Mutating a nanobody against a HEPN domain protein

The target is a HEPN domain protein from Bacillota: MDLASAEHLLNMHPTPMEVICYHCQQSAEKYLKSYLVLRGKNPPKTHDLDELCKLCSETHDGFGKVADHCSDLTAYGVQTRYPMGLTLEERDTSQALNGARAIREFILALAAELAG

The starting nanobody, numbered sequentially like the target, is: QVQLVETGGGLVQAGGSLRLSCAASGRPISEFYMAWFRQAPGTEREFVALIFLLGGSVYADSVKGRFVISRDNDKNMAYLQMNSLKSEDTAIYYCGALKSGVSLGTDLVAEALYWGQGTQVTVSS

Folding the sequences together gives this model.
Amino acid sequence: MDLASAEHLLNMHPTPMEVICYHCQQSAEKYLKSYLVLRGKNPPKTHDLDELCKLCSETHDGFGKVADHCSDLTAYGVQTRYPMGLTLEERDTSQALNGARAIREFILALAAELAG
Amino acid sequence: QVQLVETGGGLVQAGGSLRLSCAASGRPISEFYMAWFRQAPGTEREFVALIFLLGGSVYADSVKGRFVISRDNDKNMAYLQMNSLKSEDTAIYYCGALKSGVSLGTDLVAEALYWGQGTQVTVSS
């Protein structure tokens, strides 16, 4: 849902880059929390994807592949506008989308392994 | 512990360019967001640019399109390419290292964990 929203927003002009990156962070957060629930853990109330990634790593060795994505996505966490006059670049939206997609695909693959 | 040393400042004509370098030691910069800040006389230190772990970047509105932040993790260096310089860009420029994942909505000056000593940039008209 969040990732689909981010992909739809790419077609808007002017491109709402901050909102896109926010939805990417939200998507990644939800997938990481879903994985913790799948493994029988109670996910903490946090937007810190580094924290969530470390918890996920306790049950699977492969989370190193997404760790830097988790860190960078955390920066977008709780705001869709930045009050300090900051400007994102188009590369920021591309990297946020790539990160959210990578986390989604990794979590879905792990969920499939557990179901099989 | 991280030590940061800025170089590349100097006197330049308006419209000119400078490239600032920030050499880090102690820990790999791959662990940090790297950022540039500046302080003009009589003002508070202000954010200029930040580069994320994977190369995305954010800029203050006043420098967007003119400045480019970059990093070279293999050399443990961060850079600020400053083009189309204006007299308003005159300041001491500081390199800072911030914890990865720090929220962009926070006071980034207050969040910096390590600072360089600064390098003077003076833009003459």

All structures and binding outcomes here are computed predictions, not measurements.

Is the nanobody with alanine in place of Gly55, asparagine in place of Tyr59 and aspartate in place of Gly105 an upgrade? Prediction: no, a downgrade. In CDR2, Tyr59 pairs its backbone with the target's Thr87 and rests on Glu89, while both glycines only graze the target. The mutant cannot be docked with confidence, so the cause is unclear. The starting design remains the template, the best design so far, on which each mutant is built.

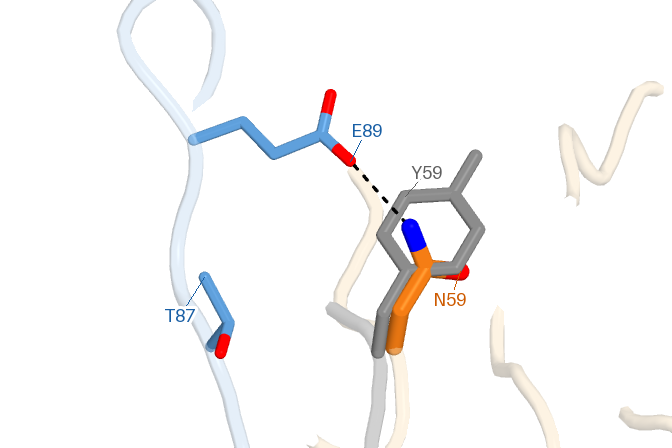
Asparagine in place of Tyr59 near the target's Thr87 and Glu89, with the old side chain gray, the new one orange and target residues blue. Each close-up shows one of several predicted models, with close polar atoms joined by dashes; a bond that most other predictions lack is treated as absent in the text.

How does binding respond to phenylalanine in place of Tyr59? Prediction: improved binding. The backbone bond to the target's Thr87 and the packing on Glu89 both persist, so the contacts don't explain the gain, though the hydroxyl seems dispensable. Phe59 joins the template.

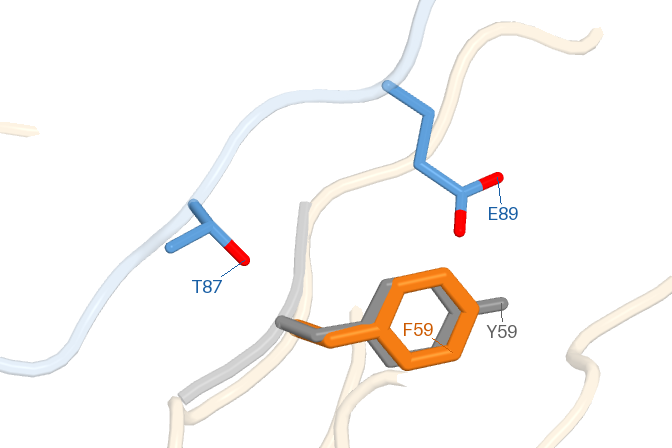
Phenylalanine in place of Tyr59, beside the target's Thr87 and Glu89.

Does arginine in place of Ser57 compromise recognition of the target? Prediction: yes, severely. This CDR2 position keeps its backbone bond to the target's Asp92 and gains a salt bridge to Glu89, but presses a positive charge against the target's Arg91. Repulsion probably outweighs the new bridge, and the nanobody's Tyr33 also loses a hydrogen bond to the target's Asp72.

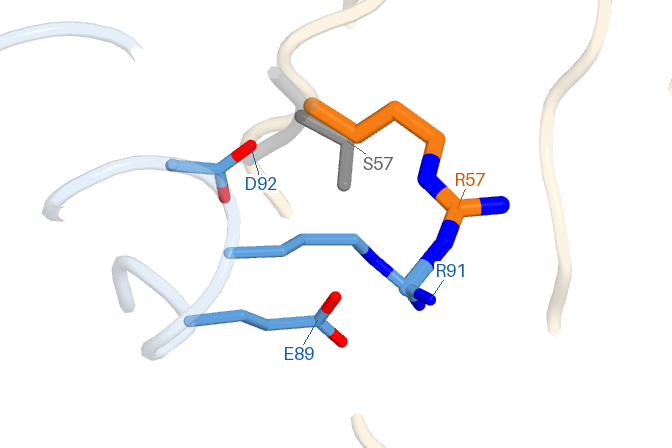
Arginine in place of Ser57, with the target's Glu89, Arg91 and Asp92.

What verdict would you give leucine in place of Phe52, with arginines in place of Lys99 and Ser100? Prediction: favourable; binding goes up. In CDR3, Ser100 hardly reaches the target, whereas Arg100 forms a salt bridge with its Asp68 and hydrogen bonds with Ser71 and the Ala67 backbone. In CDR2, Leu52 still packs on the target's Asp72 and Tyr76 but gives up Ala75. Position 99 makes no lasting contact either way. Arg100 is a plausible contributor, though its effect is not isolated. All three mutations enter the template.

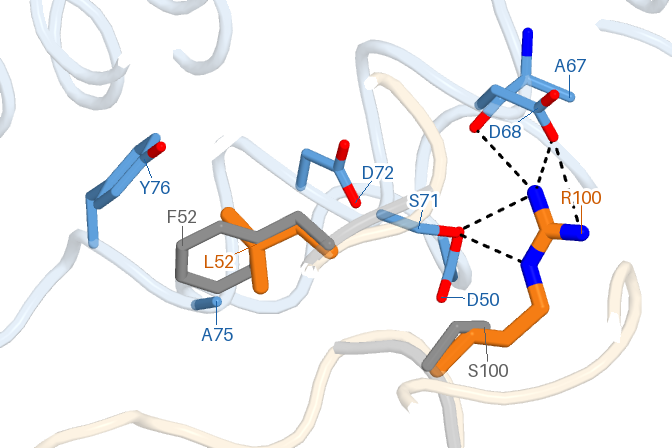
Leucine in place of Phe52 and arginine in place of Ser100, with target residues including Asp68, Ser71, Asp72 and Tyr76.

Is tyrosine in place of Leu53 an upgrade? Prediction: no, a downgrade. Leu53, in CDR2, lies against the target's Asp68 and Asp72. Tyrosine keeps the Asp68 contact and a backbone bond to Asp72 but no longer packs on the latter, suggesting that a flat ring fits this helix less well.

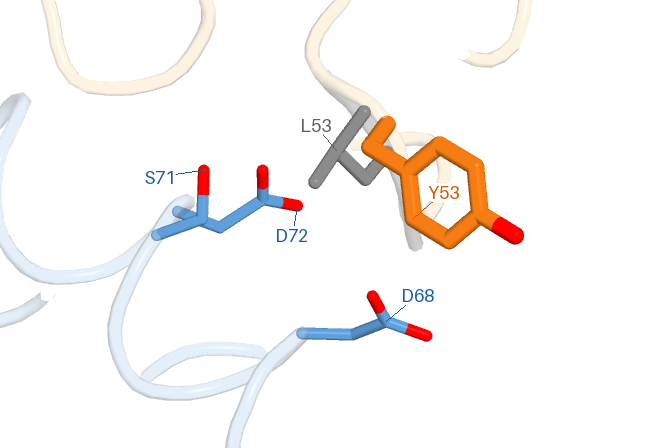
Tyrosine in place of Leu53, by the target's Asp68, Ser71 and Asp72.

What happens to binding with valine in place of Ile51? Prediction: essentially unchanged binding. Neither side chain at this CDR2 position makes steady contact with the target, which may be why trimming one carbon matters little. The template keeps Ile51.

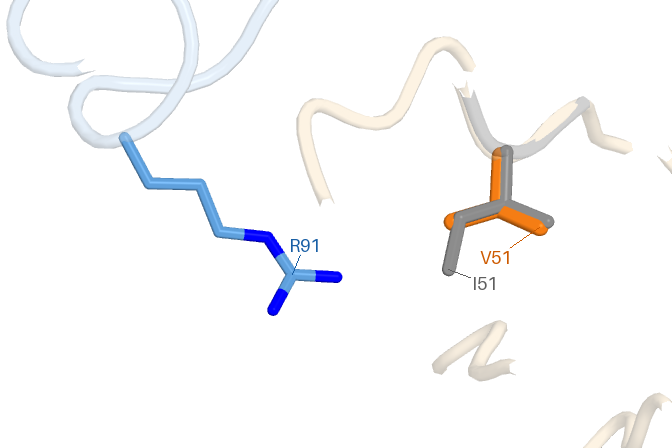
Valine in place of Ile51, shown with the target's Arg91.

Does phenylalanine in place of Leu52, with serine in place of Arg100 and proline in place of Ser103, compromise recognition? Prediction: yes, badly. Phe52 regains the target's Ala75, but Ser100 surrenders the Asp68 salt bridge and the bonds to Ser71 and Ala67. Proline, like serine, only brushes the target. The result fits a useful role for Arg100, although proline may also strain CDR3.

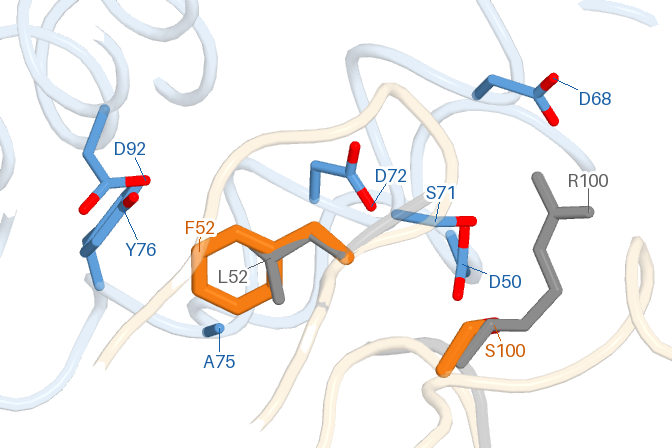
Phenylalanine in place of Leu52 and serine in place of Arg100, with target residues including Asp68, Ser71, Asp72 and Ala75.

What is the verdict on phenylalanine in place of Ile51, aspartate in place of Ser57 and alanine in place of Gly101? Prediction: strongly unfavourable; binding drops sharply. In the current template, Ser57 hydrogen bonds to the target's Glu89, Arg91 and Asp92. Aspartate trades all that for a salt bridge to Arg91. Ala101 settles on the target's Asp50 and Thr74, and Phe51 makes no steady contact. Meanwhile the nanobody's Tyr33 and Leu52 lose packing on the target helix, so the damage may be spread out.

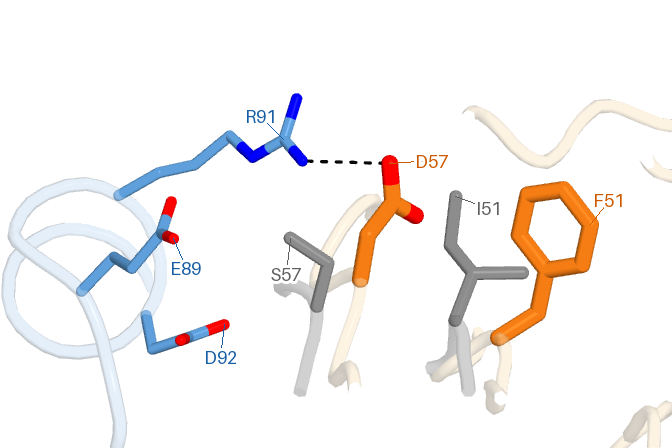
Aspartate in place of Ser57 and phenylalanine in place of Ile51, with the target's Glu89, Arg91 and Asp92.

Is lysine in place of Leu54, with isoleucine in place of Val102 and aspartate in place of Leu104, an upgrade? Prediction: no, a major downgrade. In CDR3, Leu104 bonds backbone to backbone with the target's Ala75 and packs on Ala75, Tyr76 and Tyr82. Aspartate loses all of this, as might be expected of a charge on a greasy patch. Lys54 lets go of the target's His69 and Gln95, Ile102 stays peripheral, and the nanobody shifts position. No single mutation can be blamed.

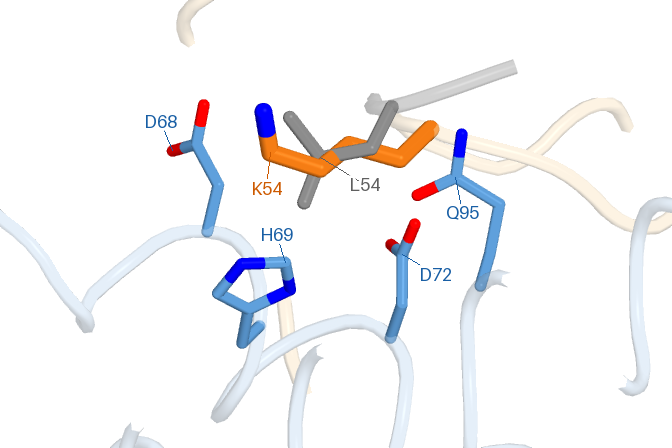
Lysine in place of Leu54, with the target's Asp68, His69, Asp72 and Gln95.

How would you characterise binding with leucine in place of Ser103? Prediction: about the same. Leucine turns a glancing touch into packing on the target's Val78, while the nanobody's Tyr33 loses its bond to the target's Asp72 backbone. The two may cancel, and the template keeps Ser103.

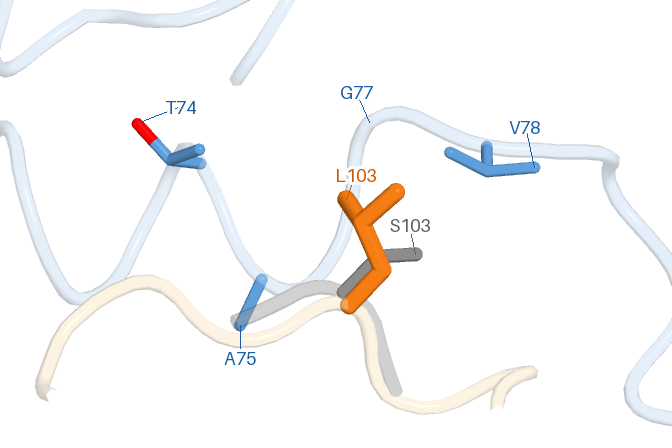
Leucine in place of Ser103, near the target's Thr74, Ala75, Gly77 and Val78.

Is recognition compromised by phenylalanine in place of Leu53, leucine in place of Ser57 and aspartate in place of Gly101? Prediction: yes, heavily. Phe53, like tyrosine before it, stops packing on the target's Asp72. Leu57 swaps hydrogen bonds to the target's Glu89 and Arg91 for packing, and Asp101 brings a negative charge close to the target's Asp48. The ring and the repulsion are both suspects, so Leu57 cannot be judged alone.

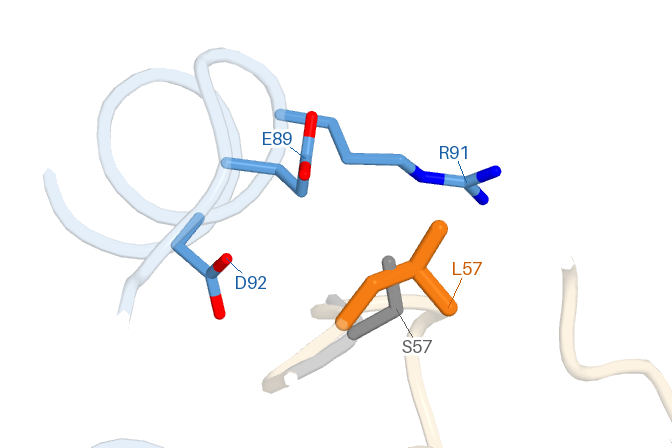
Leucine in place of Ser57, with the target's Glu89, Arg91 and Asp92.

What verdict does glutamine in place of Val58 earn? Prediction: unfavourable; binding goes down. Val58, in CDR2, packs on the target's Leu86, whereas polar glutamine only skims that loop. Its neighbours suffer too: Ser57 loses its bond to the target's Glu89, and Phe59 its backbone pairing with Thr87. Valine probably helps seat this whole stretch.

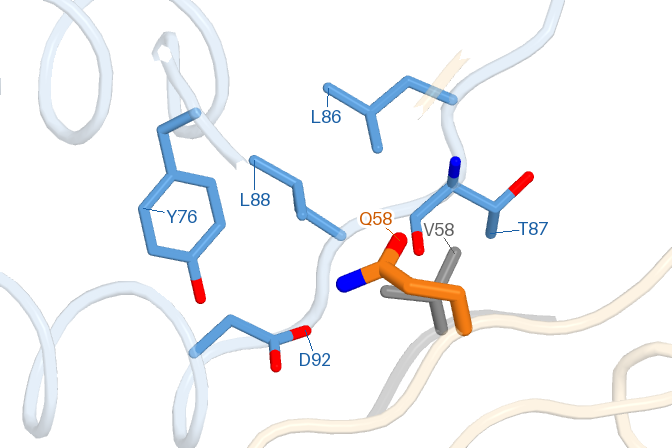
Glutamine in place of Val58, with target residues including Leu86, Thr87 and Leu88.

Is proline in place of Gly56, with tyrosine in place of Phe59, an upgrade? Prediction: no, a steep downgrade. Pro56 adds packing on the target's Asp92 and Gln95, but position 59 loses its hold on Thr87 and Glu89, and the nanobody's Gly55 and Ser57 each lose a hydrogen bond. Tyrosine makes those contacts at 59 in the starting design, so rigid proline may be distorting CDR2.

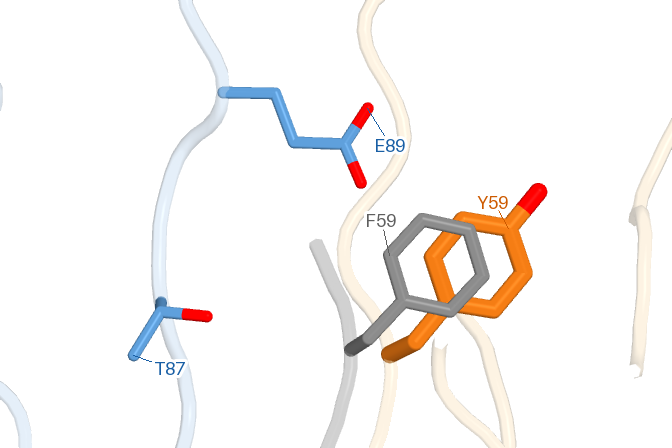
Tyrosine in place of Phe59, shown with the target's Thr87 and Glu89.

What is the binding outcome of valine in place of Ser57 and glutamine in place of Ser103? Prediction: improved binding. Val57 keeps the backbone bond to the target's Asp92 and packs on Glu89 and Arg91 instead of hydrogen bonding to them. Long charged side chains have hydrocarbon stems that a small nonpolar group can lean on. Gln103 adds packing on the target's Thr74. Either mutation could be helping, and both join the template.

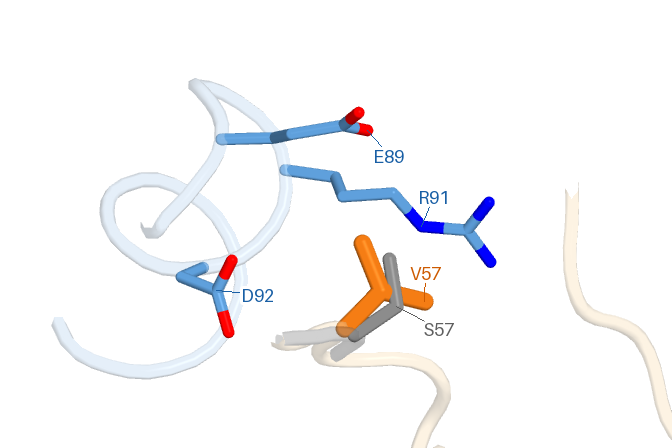
Valine in place of Ser57, with the target's Glu89, Arg91 and Asp92.

Does asparagine in place of Tyr33, with lysine in place of Val57 and isoleucine in place of Leu104, compromise recognition? Prediction: yes, severely. Tyr33, in CDR1, hydrogen bonds to the target's Ser71 and Asp72 and packs on Asp72 and Ala75, while the shorter asparagine scarcely reaches them. Lys57 loses packing on the target's Arg91, and Ile104 keeps Ala75 but loses Tyr76 and Tyr82. New salt bridges from the nanobody's Arg99 and Arg100 apparently cannot offset these combined losses.

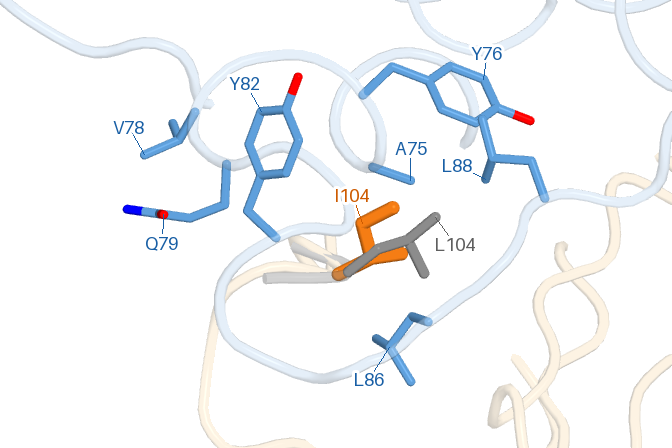
Isoleucine in place of Leu104, with target residues including Ala75, Tyr76 and Tyr82.

What verdict would you give threonine in place of Val57? Prediction: unfavourable; binding falls. Threonine is shaped like valine, with a hydroxyl for one methyl. It hydrogen bonds to the target's Glu89 but gives up packing on Glu89 and Arg91, and the nanobody's Val58 loses touch with the target's Leu88. Compact nonpolar contact seems worth more here than a hydrogen bond.

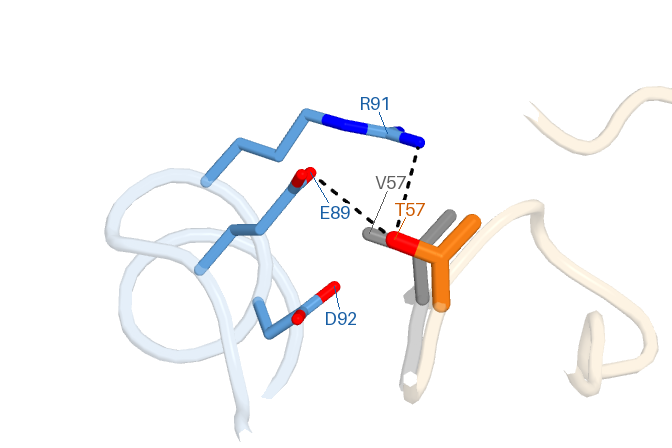
Threonine in place of Val57, with the target's Glu89, Arg91 and Asp92.

Is asparagine in place of Leu53 an upgrade? Prediction: no, a downgrade. The backbone bond to the target's Asp72 survives, but packing on Asp68 and Asp72 disappears, and the nanobody's Tyr33 loses both its bonds to Asp72. Every replacement tried at 53 loses the Asp72 packing, suggesting that leucine's shape matters.

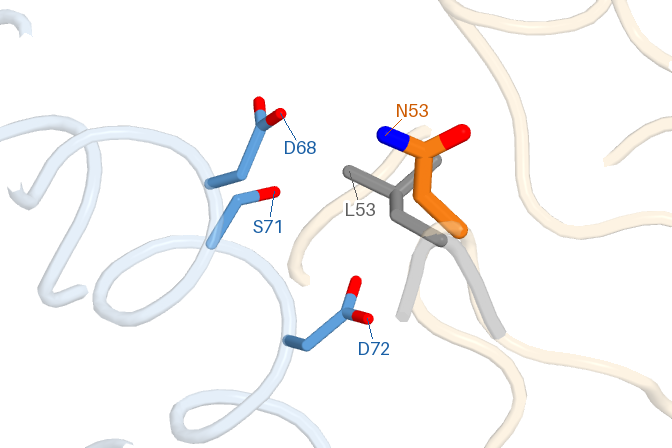
Asparagine in place of Leu53, by the target's Asp68, Ser71 and Asp72.

The best design carries Leu52, Val57, Phe59, Arg99, Arg100 and Gln103. It has a confidently modelled interface and is predicted to bind far better than the start: QVQLVETGGGLVQAGGSLRLSCAASGRPISEFYMAWFRQAPGTEREFVALILLLGGVVFADSVKGRFVISRDNDKNMAYLQMNSLKSEDTAIYYCGALRRGVQLGTDLVAEALYWGQGTQVTVSS

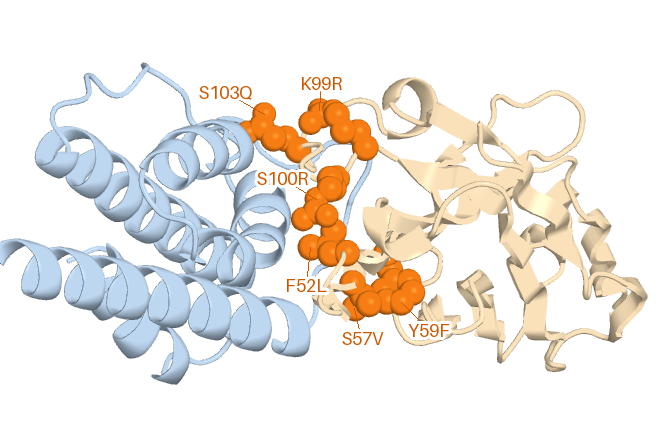
The final complex, with the target pale blue, the nanobody pale orange and side chains that differ from the start as orange spheres.

The predictions favour a binder that grips two regions of this target. On the helix from Ala67 to Tyr76, they favour the nanobody's Tyr33 for hydrogen bonds, leucines at 52, 53 and 54 for packing, and Arg100 opposite the target's Asp68. Leu104 covers the target's Ala75, Tyr76 and Tyr82. Several of these preferences rest on combined mutations.

Along the target's Gly85 to Asp92, they favour small nonpolar valines at nanobody positions 57 and 58 and phenylalanine at 59, with backbone hydrogen bonds intact. The framework's Phe47, Asp61 and Lys64 also contact this stretch but are untested. The nanobody's positions 51 and 103 tolerate some change.

The predictions argue against a ring or asparagine at nanobody position 53, arginine or threonine at 57, and glutamine at 58. More tentatively, they disfavour other charges at 57, proline at 56 or 103, and aspartate at 101 or 104.